Recognition of a DUF4130 domain-containing protein by a minibinder

A tryptophan on one of the target's helices marks the site examined here. Tyrosine, leucine and phenylalanine side chains add to its nonpolar surface, while lysines, an arginine and glutamates supply charge. The target is a DUF4130 domain-containing protein from Lachnospiraceae, and its partner is a 66-residue minibinder that meets it mainly through the binder's second helix.

Target sequence: MKIFTYDDNFYALASCIYTAWEYSLCHKNENIQLQKHLFTQQNMFSEIIYVNTDIKNTKKVIESIKHKLSIQTYRTVYTAFLYYKDTGNDIYNYLRLAFKYGKNINSMSGEEVVMKLLKFQTAVSREIHSYKEFTRFKEVGEDLFLATIEPKHDILAELAYHFKNRMPSLNWIIIDCSRSIALIHPKDGDCYLQTVEKNELEAATKLNDIKTPYSKLWKAFFENVSIKERENVNLQRQHCPLIRRKYMTEFIDE

Starting binder: SELKKQIKKAEREFDQLKRDYDEAAERAAAAGYTGGPTEEQFDLKMDLIQKFWEIEDLEAEYAAEN

A model of the two together, with the target as the first chain:
Amino acid sequence: MKIFTYDDNFYALASCIYTAWEYSLCHKNENIQLQKHLFTQQNMFSEIIYVNTDIKNTKKVIESIKHKLSIQTYRTVYTAFLYYKDTGNDIYNYLRLAFKYGKNINSMSGEEVVMKLLKFQTAVSREIHSYKEFTRFKEVGEDLFLATIEPKHDILAELAYHFKNRMPSLNWIIIDCSRSIALIHPKDGDCYLQTVEKNELEAATKLNDIKTPYSKLWKAFFENVSIKERENVNLQRQHCPLIRRKYMTEFIDE
Amino acid sequence: SELKKQIKKAEREFDQLKRDYDEAAERAAAAGYTGGPTEEQFDLKMDLIQKFWEIEDLEAEYAAEN
Repeated sequence: MKIFTYDDNFYALASCIYTAWEYSLCHKNENIQLQKHLFTQQNMFSEIIYVNTDIKNTKKVIESIKHKLSIQTYRTVYTAFLYYKDTGNDIYNYLRLAFKYGKNINSMSGEEVVMKLLKFQTAVSREIHSYKEFTRFKEVGEDLFLATIEPKHDILAELAYHFKNRMPSLNWIIIDCSRSIALIHPKDGDCYLQTVEKNELEAATKLNDIKTPYSKLWKAFFENVSIKERENVNLQRQHCPLIRRKYMTEFIDE
Repeated sequence: SELKKQIKKAEREFDQLKRDYDEAAERAAAAGYTGGPTEEQFDLKMDLIQKFWEIEDLEAEYAAEN
């Protein structure tokens, strides 16, 4: 059995899919699986191959899904990737069937992998909708608003467009406490993602409960974290889902 | 059998796609292109992959009947 591994982001998965497709052309009927690299363990029955992200391969896979299948198929795949469990292998198997059936793939209710992906998509989409409706902000400093959430699925970036449009002239932060990552919106600017350290997360939960003189201290703390993380943005972008945001802006606007 | 006919047809189509891919690669090389696969080469690669999967599925169906 051959296991291709990818870093935990959609672009890495797309590159991994391309590599697995090329491998399959030379290895008829070989058992192929895709898994997230961080959670893959050595075993004596499998060959493990780490796949580096190649942006050209990623773009080609994404454009092939959009053009040879549909934008709806692409949305299904991307949304299923946000599911809290590793869905990369399921997406790989789904795409093989999708290229066989074309635009009608999501109507193939007799196919177990199709129904599995639609289940993932539904679960993720319901959670996104819930947090768009019920996320509550508290003022935690001068002109700074904070919300904390604990989503099951990796949905934080999916909230960016909605809350930017609702509060474009406010500085706000949404923290995914489950993943220790923040969505940060500077007043009149674009959103960005930033890793949150444990002590910063603990401090955020305390300020969320109380509007006090400590709000000035917390604002200074968050401004320092933002400056610090901006200085390291290129390193984080290599491993961060910011690439997803670029393509997702196109997805969300439709 | 009907499945054997389908398999042979799909194999001929795969071989043609492979020739088309090789010709596209030759055109890119003759033009001095060195930036990796062209858009045409990528598209033909995707068609090759799809045809290969079609052949595997047909062969599995044939084996299940025999």

Nothing here has been measured, and every structure and every effect on binding is a computed prediction. All mutations are in the binder, and each mutant is compared with its parent, the best design up to that point.

1. Lysine 45, in the second helix, is changed to glutamate. The lysine forms a salt bridge with target Glu22. The mutant should bind far less tightly than the parent, and it is set aside. No reliable complex is predicted, probably because reversing the charge turns attraction to Glu22 into repulsion.

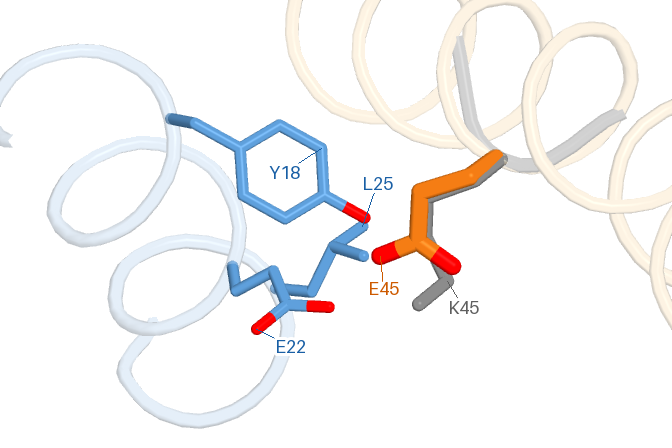
Lysine 45 to glutamate, laid onto the parent's pose, with the old side chain in gray, the new one in orange and target Tyr18, Glu22 and Leu25 in blue. Here and below, any dashes link polar atoms that lie close in one sampled model; a bond that most other predictions lack is treated as absent in the text.

2. Isoleucine 49, a helical turn farther along, becomes phenylalanine. The isoleucine rests against target Trp21 and Leu25. With this mutation, binding is expected to increase greatly, and the mutant becomes the parent. The ring keeps those neighbors and also reaches target Tyr18 and Glu22, which suggests that it fills a partly aromatic hollow too large for isoleucine. Other contacts shift as well: binder Pro37 gains a backbone hydrogen bond to target Lys60, for example, while binder Asp43 loses its salt bridge to that lysine.

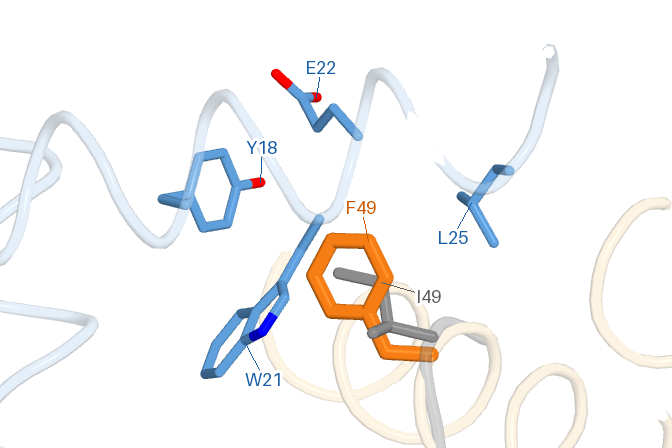
Isoleucine 49 to phenylalanine, with target Tyr18, Trp21, Glu22 and Leu25.

3. Phenylalanine 49, lying among target Tyr18, Trp21, Glu22 and Leu25, is changed to tryptophan. This is predicted to be a strongly affinity-reducing change, so phenylalanine stays. The indole touches the same residues and adds a hydrogen bond to the backbone of Trp21, so the contacts do not explain the loss. Its extra bulk may strain the fit.

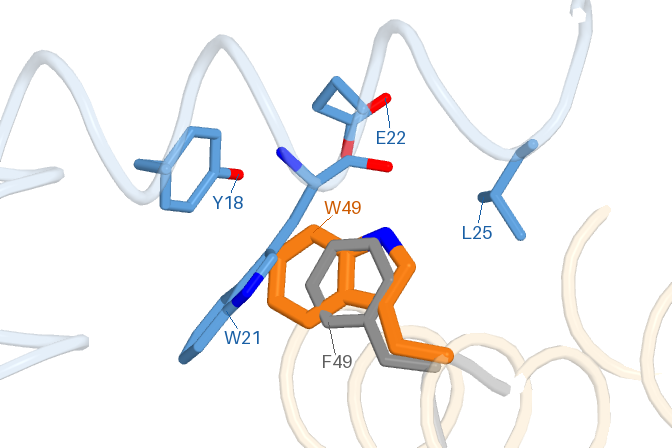
Phenylalanine 49 to tryptophan, with target Tyr18, Trp21, Glu22 and Leu25.

4. Glutamine 50, next along the helix, becomes tyrosine. The glutamine lies against target Phe99 and hydrogen-bonds to its backbone. The mutant should hold the target much more weakly than the parent does, and it is dropped. Its placement is uncertain, but a large, rigid ring probably cannot sit where the slender amide does.

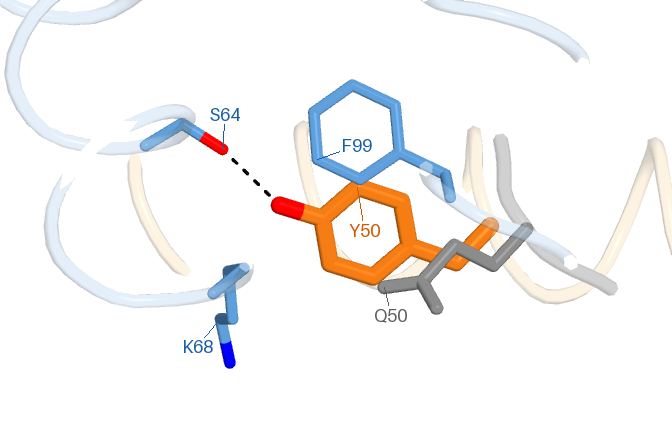
Glutamine 50 to tyrosine, with target Ser64, Lys68 and Phe99.

5. Phenylalanine 42, early in the second helix, is changed to methionine. The ring contacts target Tyr18, Lys60, Val61 and Ser64. Binding is expected to increase, and methionine is carried forward alongside Phe49. It lies against target Tyr18, Lys56 and Lys60, where a flexible chain may follow the hydrocarbon stems of the lysines better than a ring. Among the accompanying shifts, binder Pro37 moves its backbone hydrogen bond to target Lys56, and binder Glu39 pairs with target Lys60, though it also nears the like charge of target Glu63.

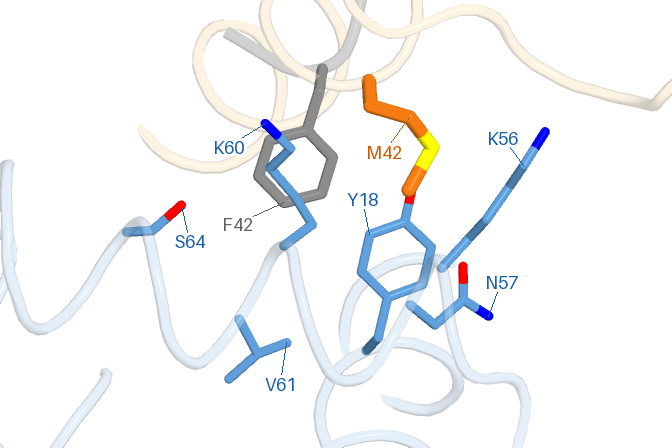
Phenylalanine 42 to methionine, with target Tyr18, Lys56, Lys60, Val61 and Ser64.

6. Phenylalanine 49 to tyrosine adds a hydroxyl to the ring that meets target Tyr18, Trp21, Glu22 and Leu25. The change is computed to reduce affinity sharply and is not kept. No dependable binding geometry emerges. The hydroxyl may lack room, or may have to shed water without finding a hydrogen-bonding partner.

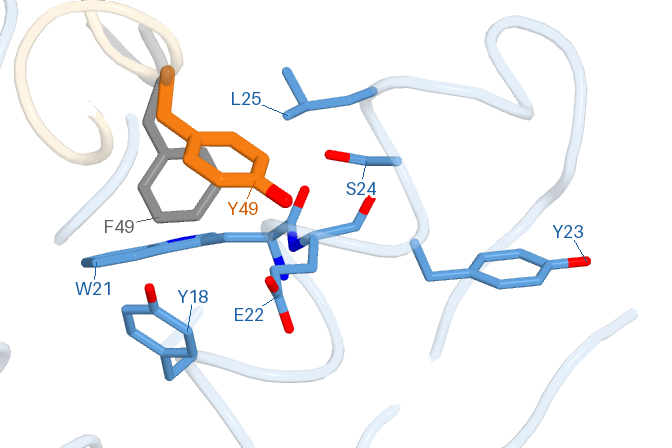
Phenylalanine 49 to tyrosine, laid onto the parent's pose near target Tyr18, Trp21, Glu22 and Leu25.

7. Phenylalanine 49 to methionine offers the same target residues a flexible chain in place of a ring. This mutant should bind far less tightly, and the parent stands. The binder cannot be placed with confidence. Nonpolar character alone seems insufficient here, since methionine, like isoleucine, lacks the broad, flat face of phenylalanine.

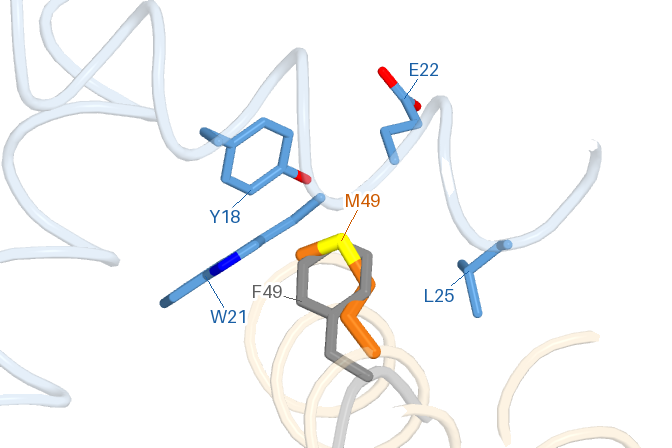
Phenylalanine 49 to methionine, with target Tyr18, Trp21, Glu22 and Leu25.

8. Phenylalanine 49 to methionine is combined with glutamine 50 to glutamate. In the parent, the ring sits by target Trp21 and its neighbors, and the glutamine touches target Phe99. Binding is expected to fall steeply, and neither mutation is retained. The complex is too uncertain to assign contacts. Because methionine 49 is already very costly alone, the pair says little about glutamate 50.

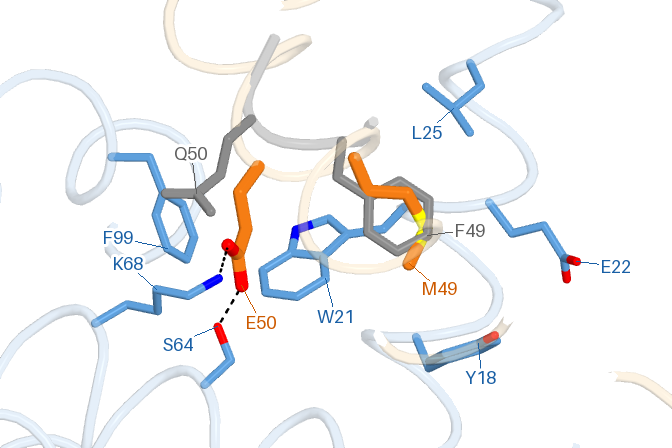
Phenylalanine 49 to methionine and glutamine 50 to glutamate, with target Tyr18, Trp21, Leu25 and Phe99.

9. Methionine 46 to valine accompanies phenylalanine 49 to methionine. Both original residues touch target Trp21 from the second helix, and the methionine also reaches target Lys60. The pair is predicted to be strongly affinity-reducing and is discarded. There is no trustworthy pose to inspect. Valine is shorter and less suited to a helix, but losing the ring at 49 could account for the result by itself.

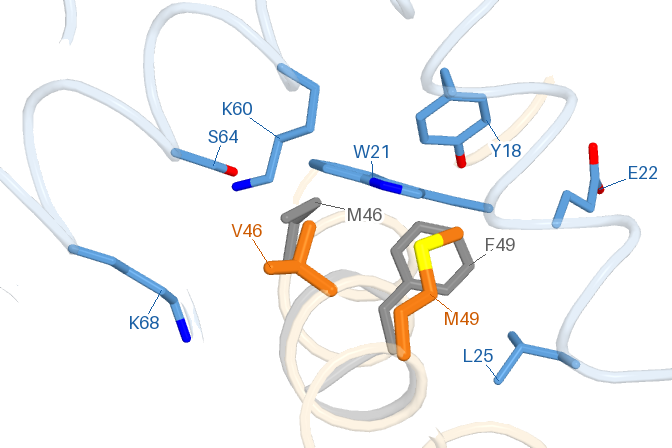
Methionine 46 to valine and phenylalanine 49 to methionine, with target Tyr18, Trp21, Leu25 and Lys60.

10. Tryptophan 53, later in the second helix, becomes phenylalanine. The tryptophan contacts target Trp21, Arg96 and Phe99 and has a backbone hydrogen bond with Arg96. The mutant should bind much less tightly than the parent, so tryptophan remains. The smaller ring still meets Trp21 and Arg96 but loses Phe99 and the hydrogen bond. The full indole appears necessary to span this part of the site.

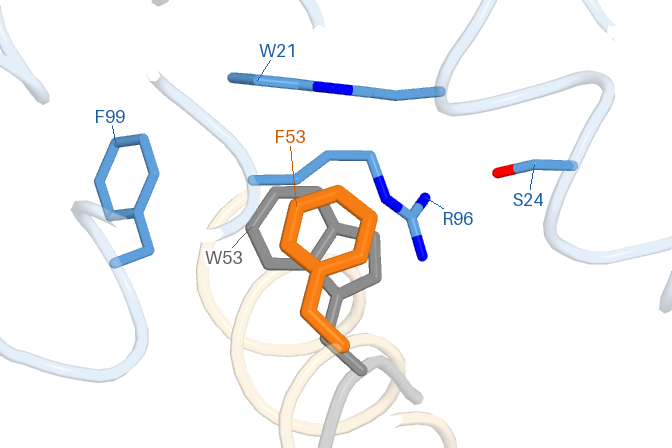
Tryptophan 53 to phenylalanine, with target Trp21, Ser24, Arg96 and Phe99.

11. Glutamate 56, which forms a salt bridge from the second helix to target Arg96, is changed to proline. A large decrease in binding is expected, and the parent is kept. No clear bound arrangement is found. Proline removes the charge and cannot donate a helical backbone hydrogen bond, and either effect could contribute.

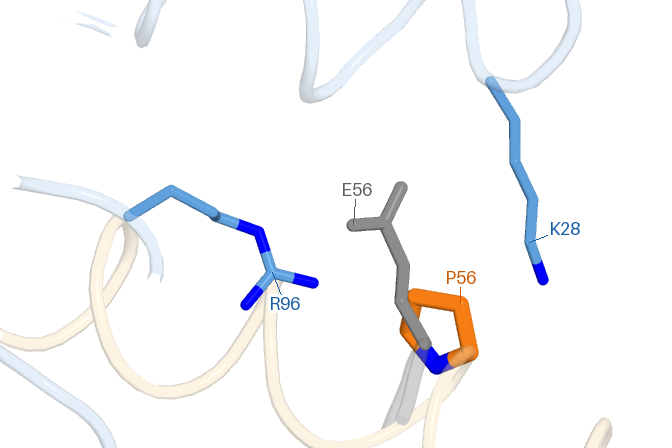
Glutamate 56 to proline, laid onto the parent's pose near target Lys28 and Arg96.

12. Methionine 42 to tyrosine is paired with glutamate 56 to leucine. The methionine lies along target Tyr18, Lys56 and Lys60, and the glutamate pairs with target Arg96. Together the mutations greatly reduce predicted affinity, and both are dropped. The mode of binding is unresolved. Crowding at 42 and a missing salt bridge at 56 are both plausible causes, but they cannot be separated.

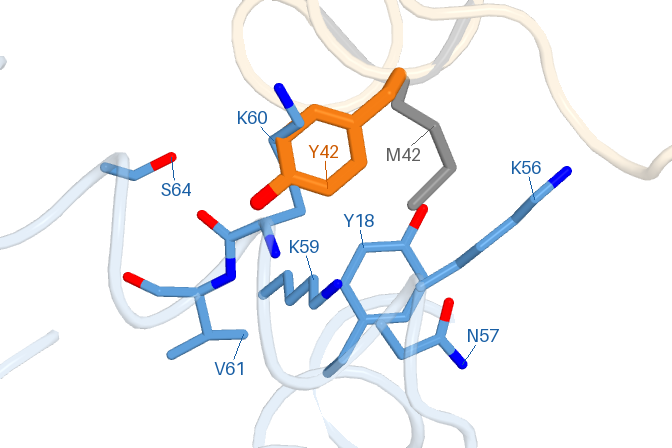
Methionine 42 to tyrosine, laid onto the parent's pose near target Tyr18, Lys56 and Lys60.

13. Proline 37 to lysine, in the binder's loop, comes with phenylalanine 52 to asparagine in the second helix. The proline's backbone hydrogen-bonds to target Lys56, and the ring touches target Ser24 and Leu25. The mutant should bind about as well as the parent, which stays in place. Lys37 preserves the backbone bond, Asn52 still meets Leu25, and binder Tyr33 gains a hydrogen bond to Lys56. Neither original side chain seems essential, although opposing effects could be cancelling.

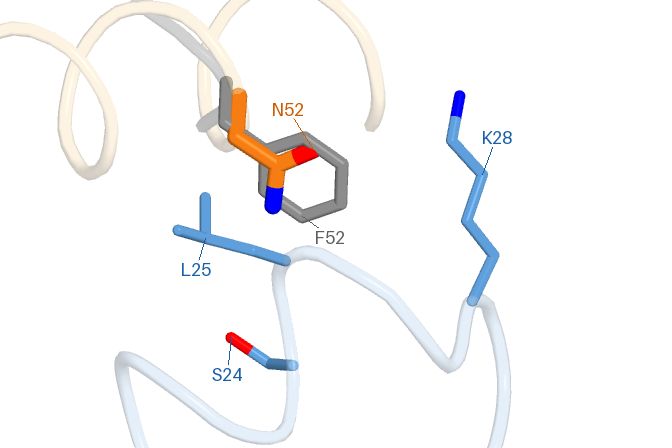
Phenylalanine 52 to asparagine, with target Ser24, Leu25 and Lys28.

14. Lysine 45, the salt-bridge partner of target Glu22, becomes tyrosine. Binding is expected to drop far below that of the parent, and lysine is retained. The prediction settles on no convincing complex. Since a neutral ring fares badly here, as an acid does, the positive charge itself probably matters.

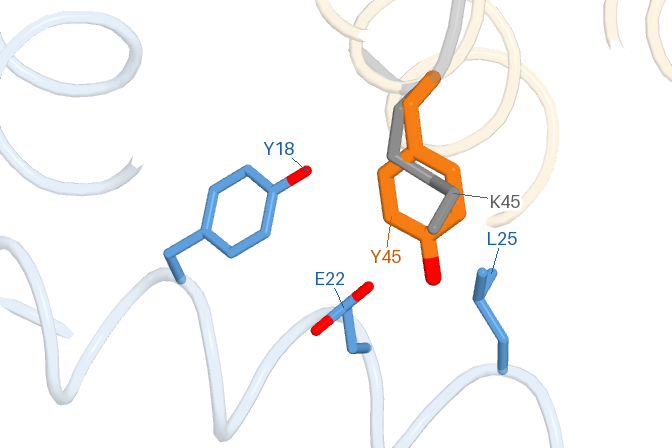
Lysine 45 to tyrosine, laid onto the parent's pose near target Tyr18, Glu22 and Leu25.

15. Phenylalanine 49 to tyrosine is joined by glutamate 59 to arginine. The ring occupies the hollow beside target Trp21, while the glutamate, late in the second helix, pairs with Lys28 in a target loop. The combination is modelled as strongly affinity-reducing and is not adopted. Its contacts cannot be read reliably. Arginine may repel Lys28, but tyrosine 49 alone already brings a large predicted loss.

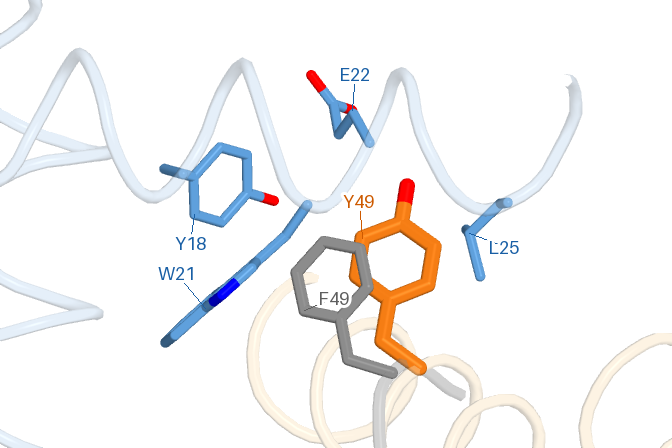
Phenylalanine 49 to tyrosine, overlaid on the parent's pose beside target Tyr18, Trp21, Glu22 and Leu25.

16. Lysine 45 to glutamate is combined with aspartate 47 to threonine. These second-helix residues form salt bridges with target Glu22 and Lys68, respectively. The mutant should bind far more weakly, leaving the parent unchanged. No well-defined complex results. Both ion pairs are presumably lost, though the charge reversal, unfavorable by itself in the starting binder, may be explanation enough.

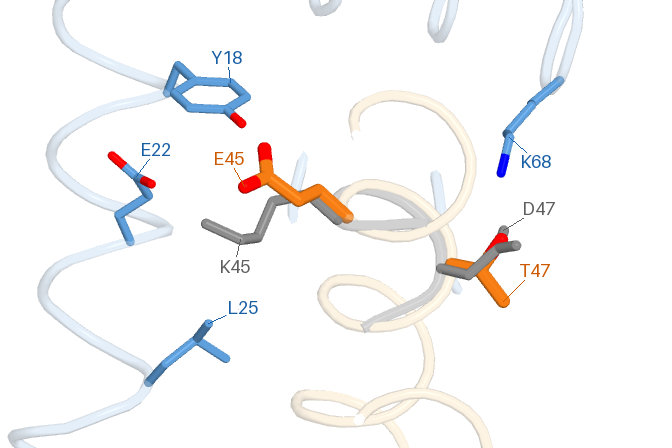
Lysine 45 to glutamate and aspartate 47 to threonine, laid onto the parent's pose near target Glu22 and Lys68.

17. Proline 37 to methionine is paired with tryptophan 53 to asparagine. The proline meets target Lys56 through its backbone, and the indole spans target Trp21, Arg96 and Phe99. Binding is expected to decrease greatly, and the pair is set aside. The binder's position on the target is uncertain. Loss of the indole is the likelier cause, given mutant 10, but neither mutation is tested alone.

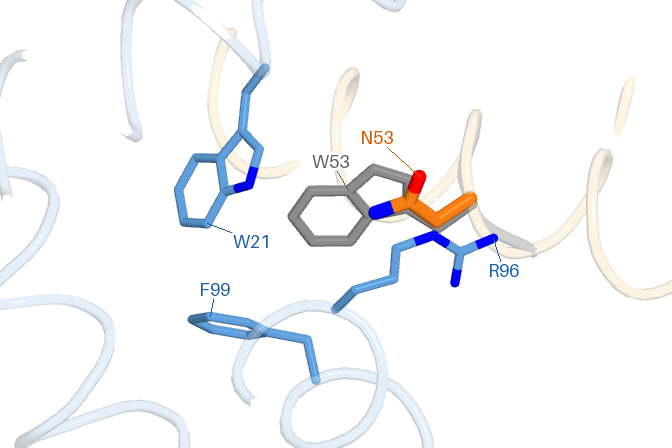
Tryptophan 53 to asparagine, laid onto the parent's pose near target Trp21, Arg96 and Phe99.

18. Leucine 48 to methionine accompanies phenylalanine 52 to asparagine, both in the second helix. The leucine only grazes target Leu25, while the ring rests on target Ser24 and Leu25. This is predicted to be an affinity-enhancing change, and both mutations are kept. Met48 remains at the fringe of Leu25, and Asn52 touches Leu25 but no longer Ser24. These contacts do not explain the gain, and neither mutation can be credited separately.

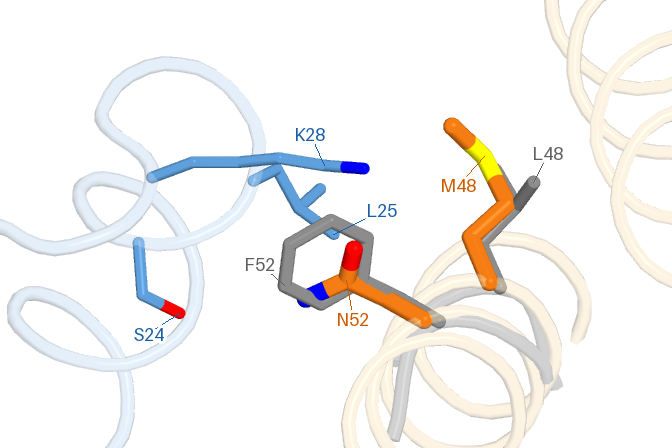
Leucine 48 to methionine and phenylalanine 52 to asparagine, with target Ser24, Leu25 and Lys28.

The best design overall is mutant 18, which carries phenylalanine 42 to methionine, leucine 48 to methionine, isoleucine 49 to phenylalanine and phenylalanine 52 to asparagine. It is predicted to bind far more tightly than the starting binder, and its interface is modelled with confidence.

Final binder: SELKKQIKKAEREFDQLKRDYDEAAERAAAAGYTGGPTEEQMDLKMDMFQKNWEIEDLEAEYAAEN

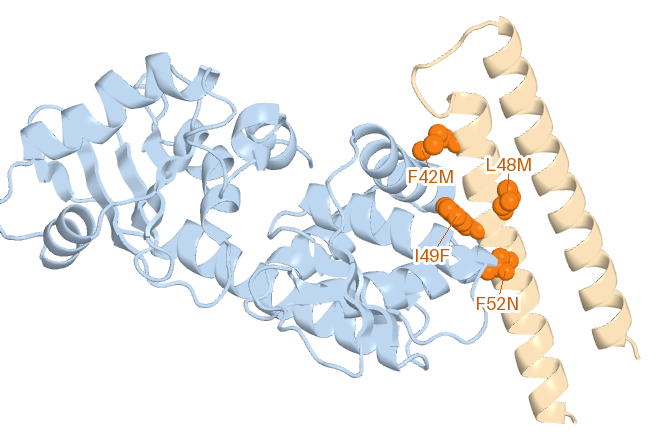
The whole final complex, with the target in pale blue, the binder in pale orange and the side chains that differ from the start as orange spheres.

For this target, the predictions favor a helix that brings closely fitted aromatic side chains to target Trp21. Binder position 49 prefers phenylalanine by a wide margin over isoleucine, methionine, tyrosine and tryptophan, whereas position 53 prefers tryptophan, which reaches across to target Phe99. Methionine is favored over phenylalanine at 42, beside the target's lysines. Binder Met46 and Gln50 complete this surface, although the contribution of Met46 is not isolated.

Around that core, the favored designs match charge with opposite charge. The clearest case is binder Lys45 opposite target Glu22. The binder's acids at 39, 43, 47, 56 and 57 face target Lys60, Lys68, Arg96 and Lys100, with less evidence for their individual worth. Binder positions 37, 48 and 52 appear to have more latitude. The predictions argue against giving up the positive charge at 45, altering the ring at 49, shrinking the one at 53, placing tyrosine at 50, or putting proline into the helix at 56.